User: The target is the DUF6869 domain-containing protein from Gammaproteobacteria, and the binder is a nanobody. Residues are numbered sequentially along each chain.

Target sequence: MSDDSIDEWWKGISDKSLCEFIQKWFAEIDLDDEENTPRGSDVVMMNFLASDEFQWSFIIKVFELAYDARHLETMAAGPVEHLLAFHGDKYISEIETLSSANENFAWMMTGVWQHKMSDEVWARVQKIQGSCEQ

Starting nanobody: QVQLQESGGGSVQAGGSLRLSCVASGSVFNITEMDWYRQAPGKQRELVAGIFRNGLTDYGDFVKGRFTISRDNAKNTVYLQMDSLKPEDTAVYYCAARLRLAQYSFRRYWGHGTQVTVSS

A model of the two together, with the target as the first chain:
């Protein structure tokens, strides 16, 4: 693994540039072209390489800016699942709080699969999902 | 893989109504949303309506109030009720299903389309 070959675009990113990045990512999602997803690939790289604190701040900013159900489903299937798989013990309580306070956040959580989450974290996710029945 | 079969298209006078149906088969458990898109000659394909797996719906700005999407989960079928049709609604209407294939990975599958023609 070479440090010189990896563009760590999230390091030192300003709030303005982060919002612009997320809007470009949303444009990719809206276009729905599976063969041309460079911003999506950048998000995957960030999820594996960035600190959990940045991953969390990214999730919050994405949720703040989202205006389409596909944005919410995509963040659930990527950043949120990844965070919970690797850092679930740290973040699950805050996710429960946000889901109780915001109906759209609770709905977003219905798109989360267990994958590599511990059974304990997953059980708490399932409780959120069960509370969002209709 | 999923297969989509549309029906219900045809010709109607302005002000009339049509009901489109789309039946999904194959890997239906992975479907995250089902949609109707349309494409008029010389135009880009555009979203008409979508319905997500929890029943939430979305509509293109231009069709709000005139069209209604609904779903029968037991039949894996989505419907588009189109009322107050205008000549501008003339297009090929495509059913689509968006599937989650894996973490970070989605793919949209398309039906063959059904023609809707609205005469003045």
């Amino acid at each position: 693994m070479s440090d010189d070959s990896i563009d760590e675009w999230w390091k030192g990113i300003s709030d303005k540039s982060l919002c612009e990045f997320i809007q470009k990512w949303f444009a990719e999602i809206d276009l729905d072209d599976e063969e041309n997803t460079p911003r999506g690939s950048d998000v995957v790289m960030m999820n594996f390489l960035a600190s959990d604190e940045f991953q969390w701040s990214f999730i919050i900013k994405v949720f703040e800016l989202a205006y389409d159900a596909r944005h919410l489903e995509t963040m659930a299937a990527g950043p949120v699942e990844h965070l919970l798989a690797f850092h679930g013990d740290k973040y699950i309580s805050e996710i429960e709080t946000l889901s109780s306070a915001n109906e759209n956040f609770a709905w977003m959580m219905t798109g989360v699969w267990q994958h590599k989450m511990s059974d304990e974290v997953w059980a708490r996710v399932q409780k959120i999902q069960g509370s969002c029945e209709q | 893989q999923v297969q989509l079969q549309e029906s219900g298209g045809g010709s109607v006078q302005a002000g009339g109504s049509l009901r489109l149906s789309c039946v999904a088969s194959g890997s239906v458990f992975n479907i995250t949303e089902m949609d109707w898109y349309r494409q008029a000659p010389g135009k880009q394909r555009e979203l008409v309506a979508g319905i997500f797996r929890n029943g939430l719906t979305d509509y293109g700005d231009f069709v709000k109030g005139r069209f209604t999407i609904s779903r029968d989960n037991a039949k894996n079928t989505v419907y588009l009720q189109m009322d107050s049709l205008k000549p501008e609604d003339t297009a090929v209407y495509y059913c689509a299903a968006r599937l989650r294939l894996a973490q970070y990975s989605f793919r949209r599958y398309w039906g063959h389309g059904t023609q809707v023609t609205v005469s003045s």

Reply: Both the complex structures and the verdicts on binding are computed, not measured.

User: First, two swaps in the third binding loop (CDR3): Arg98 to Thr and Arg108 to Tyr. What happens?

Reply: In the starting design, both arginines form salt bridges with the target's Asp32. Arg98 also lies against the target's Arg70 and hydrogen-bonds to its Thr74. With both swaps, predicted affinity falls sharply, and the starting design stays the best design so far. The model no longer settles on a reliable placement, so no new contacts can be read. A likely reason is the loss of two positive charges beside an acidic residue, though the pair can't be separated.

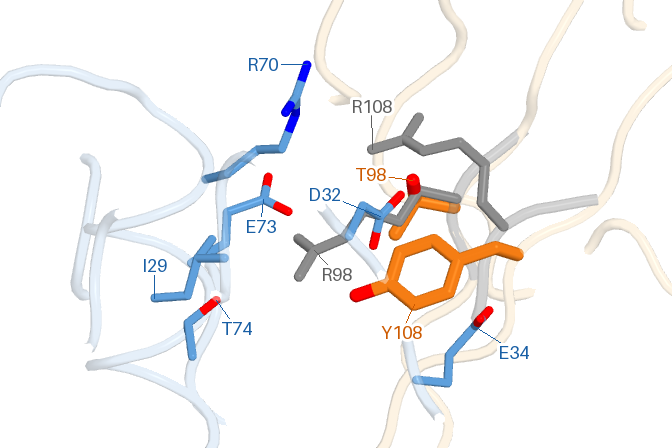
Arg98 to Thr and Arg108 to Tyr laid onto the earlier pose: old side chains gray, new ones orange, and target residues, including Asp32, Arg70 and Thr74, blue. These views use one predicted model apiece and draw its polar contacts as dashes; only those that persist from model to model count as bonds in the text.

User: Next, Thr32 to Ile in the first loop (CDR1), with Phe106 to Arg in CDR3?

Reply: Thr32 hydrogen-bonds to the target's Glu73, while Phe106 rests on the target's Thr74 and Ala77. The double swap is a poorer predicted binder and is dropped. Ile32 still touches Glu73 but without the hydrogen bond. Arg106 gains a salt bridge with Glu73 and a backbone pairing with Glu34, yet gives up Phe106's contacts. Perhaps the new charge pairing doesn't repay what the two swaps lose together.

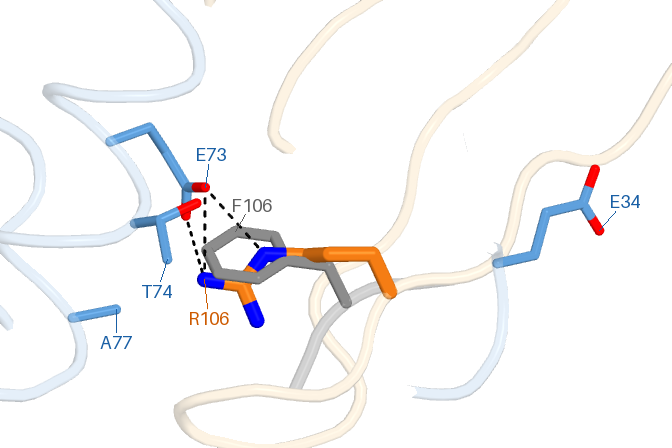
Phe106 to Arg, near the target's Glu34, Glu73, Thr74 and Ala77.

User: What about Leu56 to Arg, in the second loop (CDR2)?

Reply: Leu56 has one neighbor on the target, the broad ring of Trp107. Here the modelled interaction gets stronger, so this becomes the best design so far. Arg56 still lies against Trp107 and adds a hydrogen bond to the target's Asn104. The likely gain is polarity: arginine can serve both neighbors, where leucine could serve only the ring.

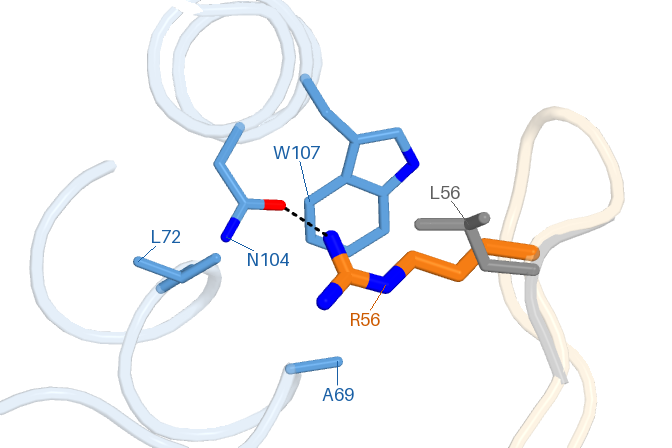
Leu56 to Arg, with the target's Asn104 and Trp107 close by.

User: Building on that, Arg56 to Ser and Arg100 to Pro?

Reply: Arg56 has the contacts just described. In CDR3, Arg100 forms a salt bridge with the target's Glu81, lies against Ala77 and Trp113, and hydrogen-bonds to the backbone of Gly111. Together the swaps are expected to hurt binding badly, and Arg56 and Arg100 stay. No dependable pose emerges. Both replacements are small and uncharged, so they probably can't replace the arginines' reach, but the share of each is unknown.

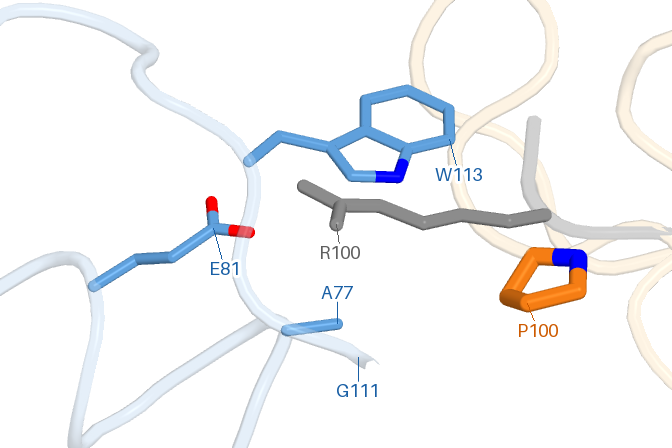
Arg100 to Pro laid onto the earlier pose, beside the target's Ala77, Glu81, Gly111 and Trp113.

User: Then Phe52 to Leu and Asp58 to Glu, both in CDR2?

Reply: Phe52 covers the target's Ala69, Arg70, Glu73 and Trp107. Asp58 sits near the target's Asp68, like charge facing like. Predicted affinity hardly moves, so neither swap is carried forward. Leu52 keeps only Trp107, whereas the longer Glu58 reaches a salt bridge with Arg70. A plausible reading is that lost surface contact and gained charge pairing roughly cancel.

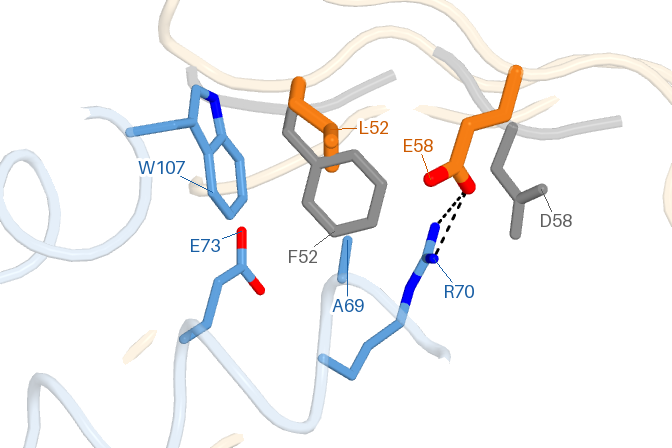
Phe52 to Leu and Asp58 to Glu, around the target's Ala69, Arg70, Glu73 and Trp107.

User: And Arg107 to Lys in CDR3?

Reply: In the best design so far, Arg107 lies against the target's Glu35 and forms a salt bridge with it. The swap makes no real difference to the prediction, and Arg107 is kept. Lys107 stays against Glu35, though the salt bridge is no longer seen. Both side chains are long and positive, which probably explains why this acidic spot tolerates either.

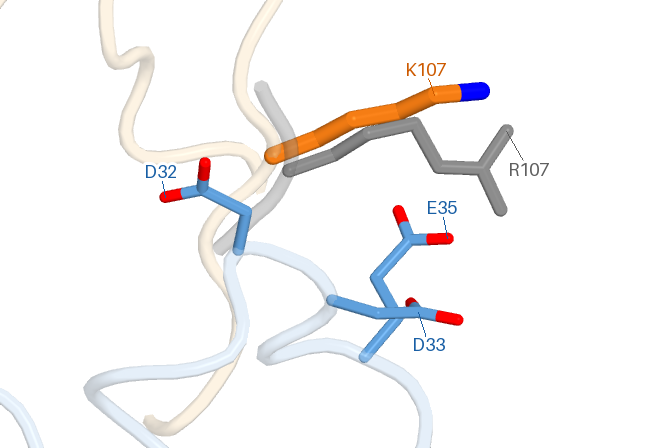
Arg107 to Lys, near the target's Asp32, Asp33 and Glu35.

User: Now Arg98 to Tyr, on its own?

Reply: Arg98 has a salt bridge with the target's Asp32, a hydrogen bond to Thr74 and contact with Arg70. This single swap makes a far poorer predicted binder, and it is rejected. The model can't place the complex with confidence. Tyrosine is large and can hydrogen-bond, but it has no positive charge to offer Asp32, which is the likeliest problem.

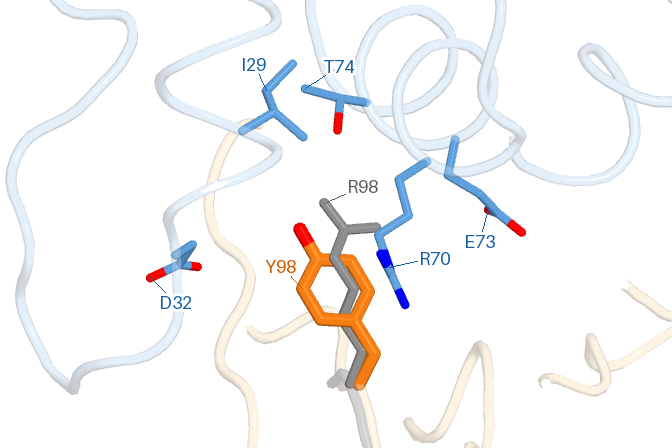
Arg98 to Tyr, with the target's Asp32, Arg70, Glu73 and Thr74.

User: Arg56 to Ile, also alone?

Reply: Arg56 hydrogen-bonds to the target's Asn104 and lies along Trp107. With isoleucine the modelled interaction gets weaker, so Arg56 remains. Ile56 still touches Trp107 but loses Asn104. That fits the earlier gain from leucine to arginine: a greasy side chain seems to satisfy only half of this site.

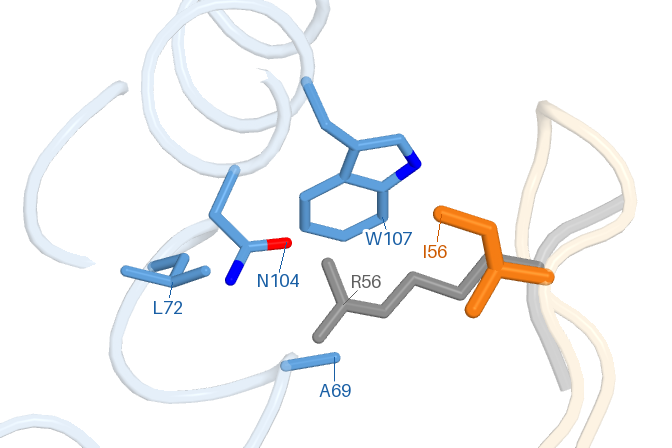
Arg56 to Ile, near the target's Asn104 and Trp107.

User: Tyr104 to Phe plus Arg108 to Tyr, both in CDR3?

Reply: Tyr104 sits against the target's Val44, Gly78 and Pro79, hydrogen-bonds to Asn47, and pairs backbone to backbone with Ala77. Arg108 has its salt bridge with Asp32. Predicted affinity drops by a large margin, and both original residues stay. No trustworthy pose is left to inspect. Phenylalanine lacks tyrosine's hydroxyl and Tyr108 lacks arginine's charge; either loss, or both, could be responsible.

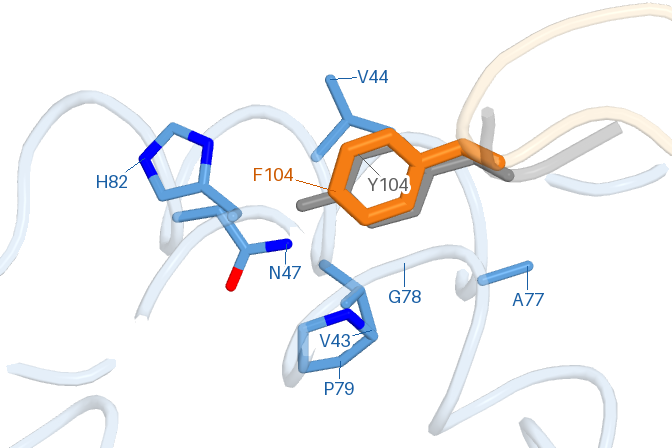
Tyr104 to Phe, among the target's Val44, Asn47, Ala77, Gly78 and Pro79.

User: Phe52 to His and Asn54 to Arg, in CDR2?

Reply: Phe52 spreads over the target's Ala69, Arg70, Glu73 and Trp107, and Asn54 hydrogen-bonds to Thr110. The pair is a better predicted binder and becomes the best design so far. His52 keeps Ala69 and Trp107 and hydrogen-bonds to Glu73. Arg54 touches Trp107, Thr110 and Gln134, and its side chain hydrogen-bonds to the backbone of Gln129 and Cys132. The longer, more polar Arg54 probably helps by reaching more of the target, but the swaps weren't tested apart.

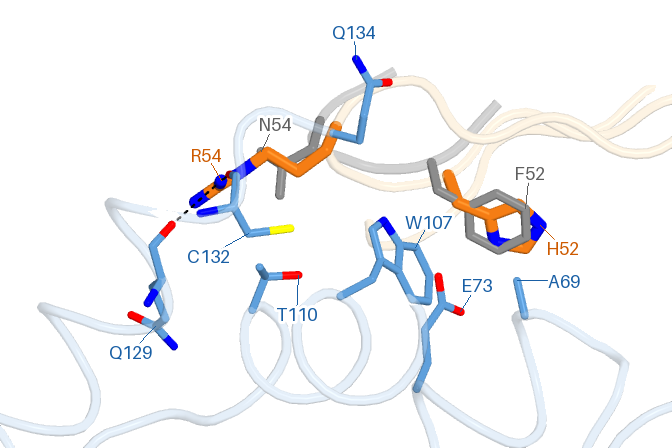
Phe52 to His and Asn54 to Arg, near the target's Glu73, Trp107, Thr110, Gln129 and Cys132.

User: Glu33 to Val in CDR1, with Gln103 to Ile in CDR3?

Reply: Glu33 forms a salt bridge with the target's Arg70 but also sits near the like-charged Glu73. Gln103 hydrogen-bonds to Glu81 and touches His115. Together these swaps are expected to help, and they give a new best design so far. Val33 still rests on Arg70, while Ile103 touches Glu81, His82 and His115. One possible reason is that removing Glu33's charge eases repulsion from Glu73, though Ile103's wider contact may matter as much.

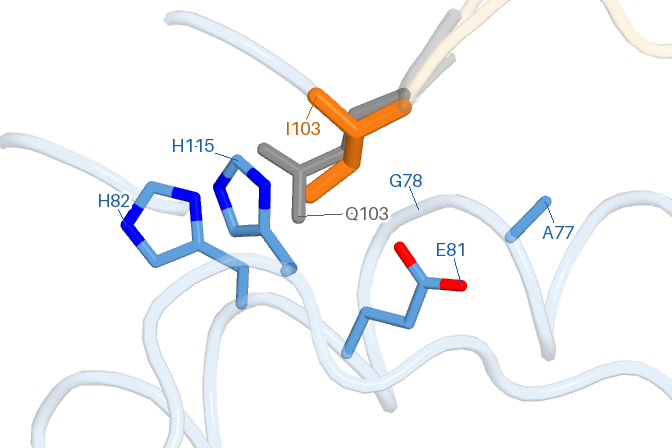
Gln103 to Ile, beside the target's Glu81, His82 and His115.

User: Asp58 to Phe and Tyr104 to Met?

Reply: Asp58 now has a salt bridge with the target's Arg70, despite lying near Asp68. Tyr104 hydrogen-bonds to Asn47 and His82 as well as pairing with Ala77 through the backbone. The double swap is a much poorer predicted binder and goes no further. Phe58 touches Asp68, Ala69 and Arg70; Met104 keeps the backbone pairing and finds new neighbors, including Trp25. Neither replacement side chain can restore the lost polar bonds, a likely cost that extra contact doesn't cover.

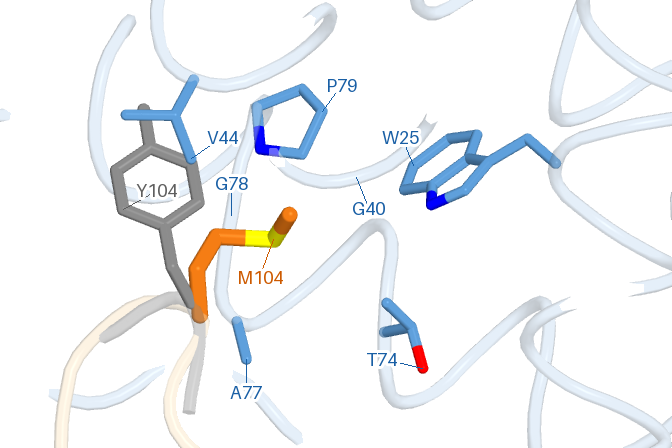
Tyr104 to Met, near the target's Trp25, Gly40, Val44, Ala77 and Gly78.

User: Val33 to Leu with Ile103 to Pro?

Reply: Val33 rests on the target's Arg70, and Ile103 touches Glu81, His82 and His115. Predicted affinity falls a long way, so valine and isoleucine stay. Leu33 still meets Arg70, but Pro103 keeps only His115. Elsewhere, Arg108 loses its salt bridge with the target's Glu34. Proline's rigidity may disturb the loop, though the combined test can't prove that.

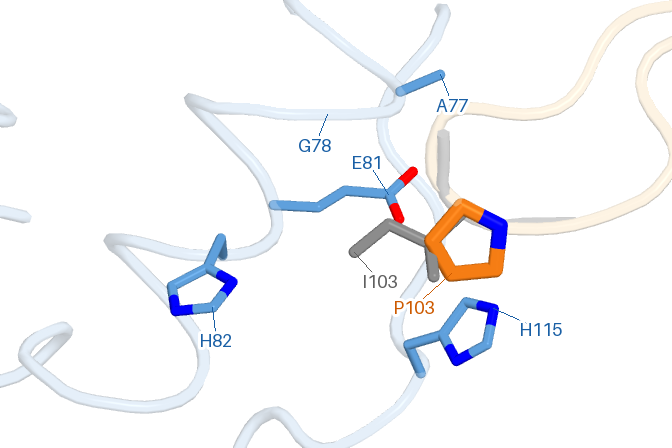
Ile103 to Pro, near the target's Glu81, His82 and His115.

User: Asp35 to Pro in CDR1, with Arg100 to Lys in CDR3?

Reply: Asp35 forms a salt bridge with the target's Arg70. Arg100 pairs with Glu81, touches Ala77 and Trp113, and hydrogen-bonds to Gly111's backbone. The result is a large predicted loss, and both swaps are discarded. Lys100 keeps every one of Arg100's listed contacts, but Pro35 has no steady contact, and nearby residues Val33, Leu47 and His52 come away from Arg70. Losing Asp35's charge looks the likelier cause, without being isolated.

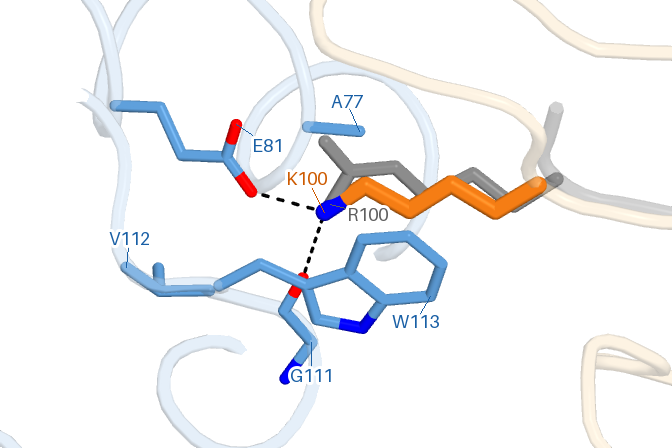
Arg100 to Lys, with the target's Ala77, Glu81, Gly111 and Trp113.

User: Thr32 to Glu and Phe106 to Arg?

Reply: Thr32 makes only marginal contact with the target's Glu73, and Phe106 rests on Thr74 and Ala77. This pair is expected to hurt binding severely, so both residues are retained. The predicted placement can't be relied on. Glu32 would bring a negative charge close to Glu73, a probable source of repulsion, while Arg106 gives up an aromatic contact. Their effects remain entangled.

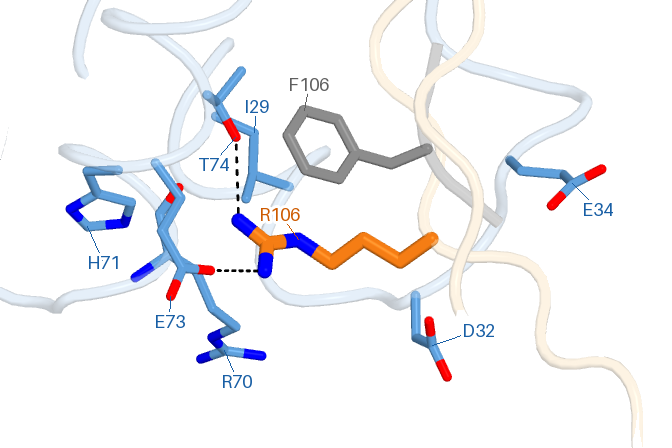
Phe106 to Arg, near the target's Glu34, Arg70, Glu73 and Thr74.

User: Asp35 to Leu, together with Arg56 to Tyr?

Reply: Asp35 pairs with the target's Arg70; Arg56 hydrogen-bonds to Asn104 and lies on Trp107. The modelled interaction gets far weaker, and the swaps are not adopted. The nanobody shifts on the target. Leu35 finds no steady partner, and Tyr56 keeps Trp107 but not Asn104. Leucine can't replace aspartate's charge, which may be part of the trouble, alongside the loss at 56.

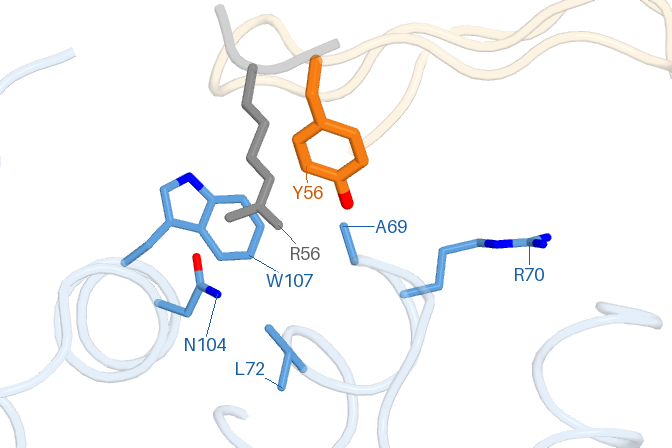
Arg56 to Tyr, near the target's Arg70, Asn104 and Trp107.

User: Arg53 to Trp in CDR2, and Arg100 to Thr?

Reply: Arg53 forms a salt bridge with the target's Glu73, touches Trp107 and hydrogen-bonds to Thr110. Arg100 still has its salt bridge with Glu81. With both replaced, the design becomes a drastically poorer predicted binder, and the arginines stay. No convincing pose survives. Two positive charges facing two glutamates are gone, a reasonable explanation that leaves each swap's share open.

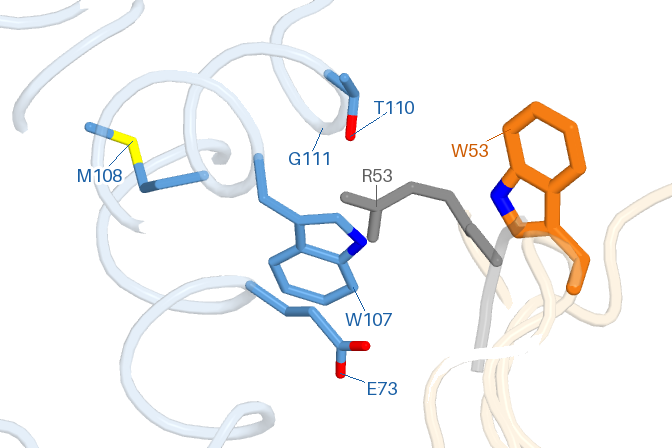
Arg53 to Trp laid onto the earlier pose, near the target's Glu73, Trp107 and Thr110.

User: Arg98 to Tyr again, now with Arg108 to Asn?

Reply: In the best design so far, Arg98 forms salt bridges with the target's Glu34 and Glu73 and hydrogen-bonds to Thr74. Arg108 pairs with Glu34 and hydrogen-bonds to Leu31's backbone. Predicted affinity collapses, and neither swap is kept. Again the model gives no reliable arrangement. Losing positive charge beside these acids is the likely cause, and Arg98 to Tyr was already very harmful alone.

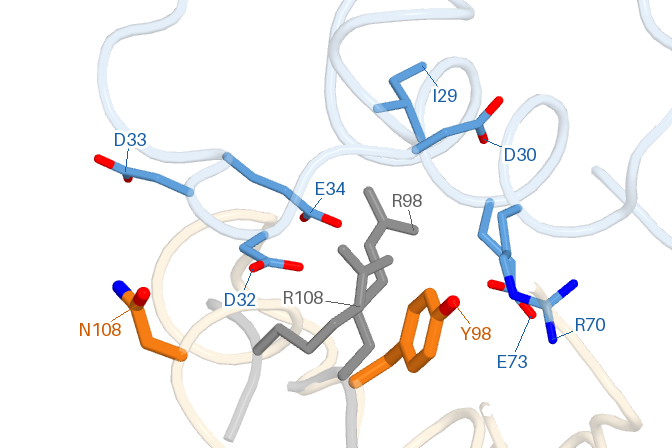
Arg98 to Tyr and Arg108 to Asn laid onto the earlier pose, near the target's Asp32, Glu34, Arg70 and Glu73.

User: So which design comes out best overall?

Reply: The one carrying Leu56 to Arg, Phe52 to His, Asn54 to Arg, Glu33 to Val and Gln103 to Ile. It is a far better predicted binder than the start.

Final nanobody: QVQLQESGGGSVQAGGSLRLSCVASGSVFNITVMDWYRQAPGKQRELVAGIHRRGRTDYGDFVKGRFTISRDNAKNTVYLQMDSLKPEDTAVYYCAARLRLAIYSFRRYWGHGTQVTVSS

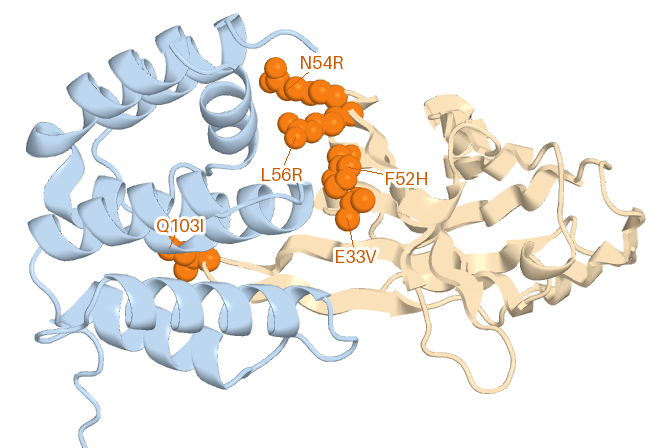
The whole final complex, target pale blue and nanobody pale orange, with the side chains that differ from the start as orange spheres.

User: What does this target want from a binder?

Reply: The predictions favor positive charge against its acidic patches. Arg98, facing Asp32, Glu34 and Glu73, has the clearest support, since tyrosine alone is very damaging there. Arg108, Arg53 and Arg100 seem to play similar roles, but they were only changed alongside other residues, and Lys100 keeps Arg100's contacts. At 107, arginine and lysine do equally well.

Position 56 favors a side chain that can both lie on Trp107 and hydrogen-bond to Asn104. Arginine is predicted to beat leucine and isoleucine in single swaps. Nearby, His52 and Arg54 are favored as a pair, as are Val33 and Ile103, with no credit assigned within either pair.

The target's Arg70 appears to want a negative partner: both swaps that remove Asp35 accompany large losses. Tyr104, which combines surface contact with hydrogen bonds, and Phe106, which covers Thr74 and Ala77, also look worth keeping, though every test of them included a second swap.

What to avoid, then, is removing arginines that face acids, placing a new acid near Glu73, or trading a residue that makes both polar and surface contacts for one that makes only surface contact. Proline at 35, 100 or 103 also deserves caution, since it appears only in pairs that fare far worse.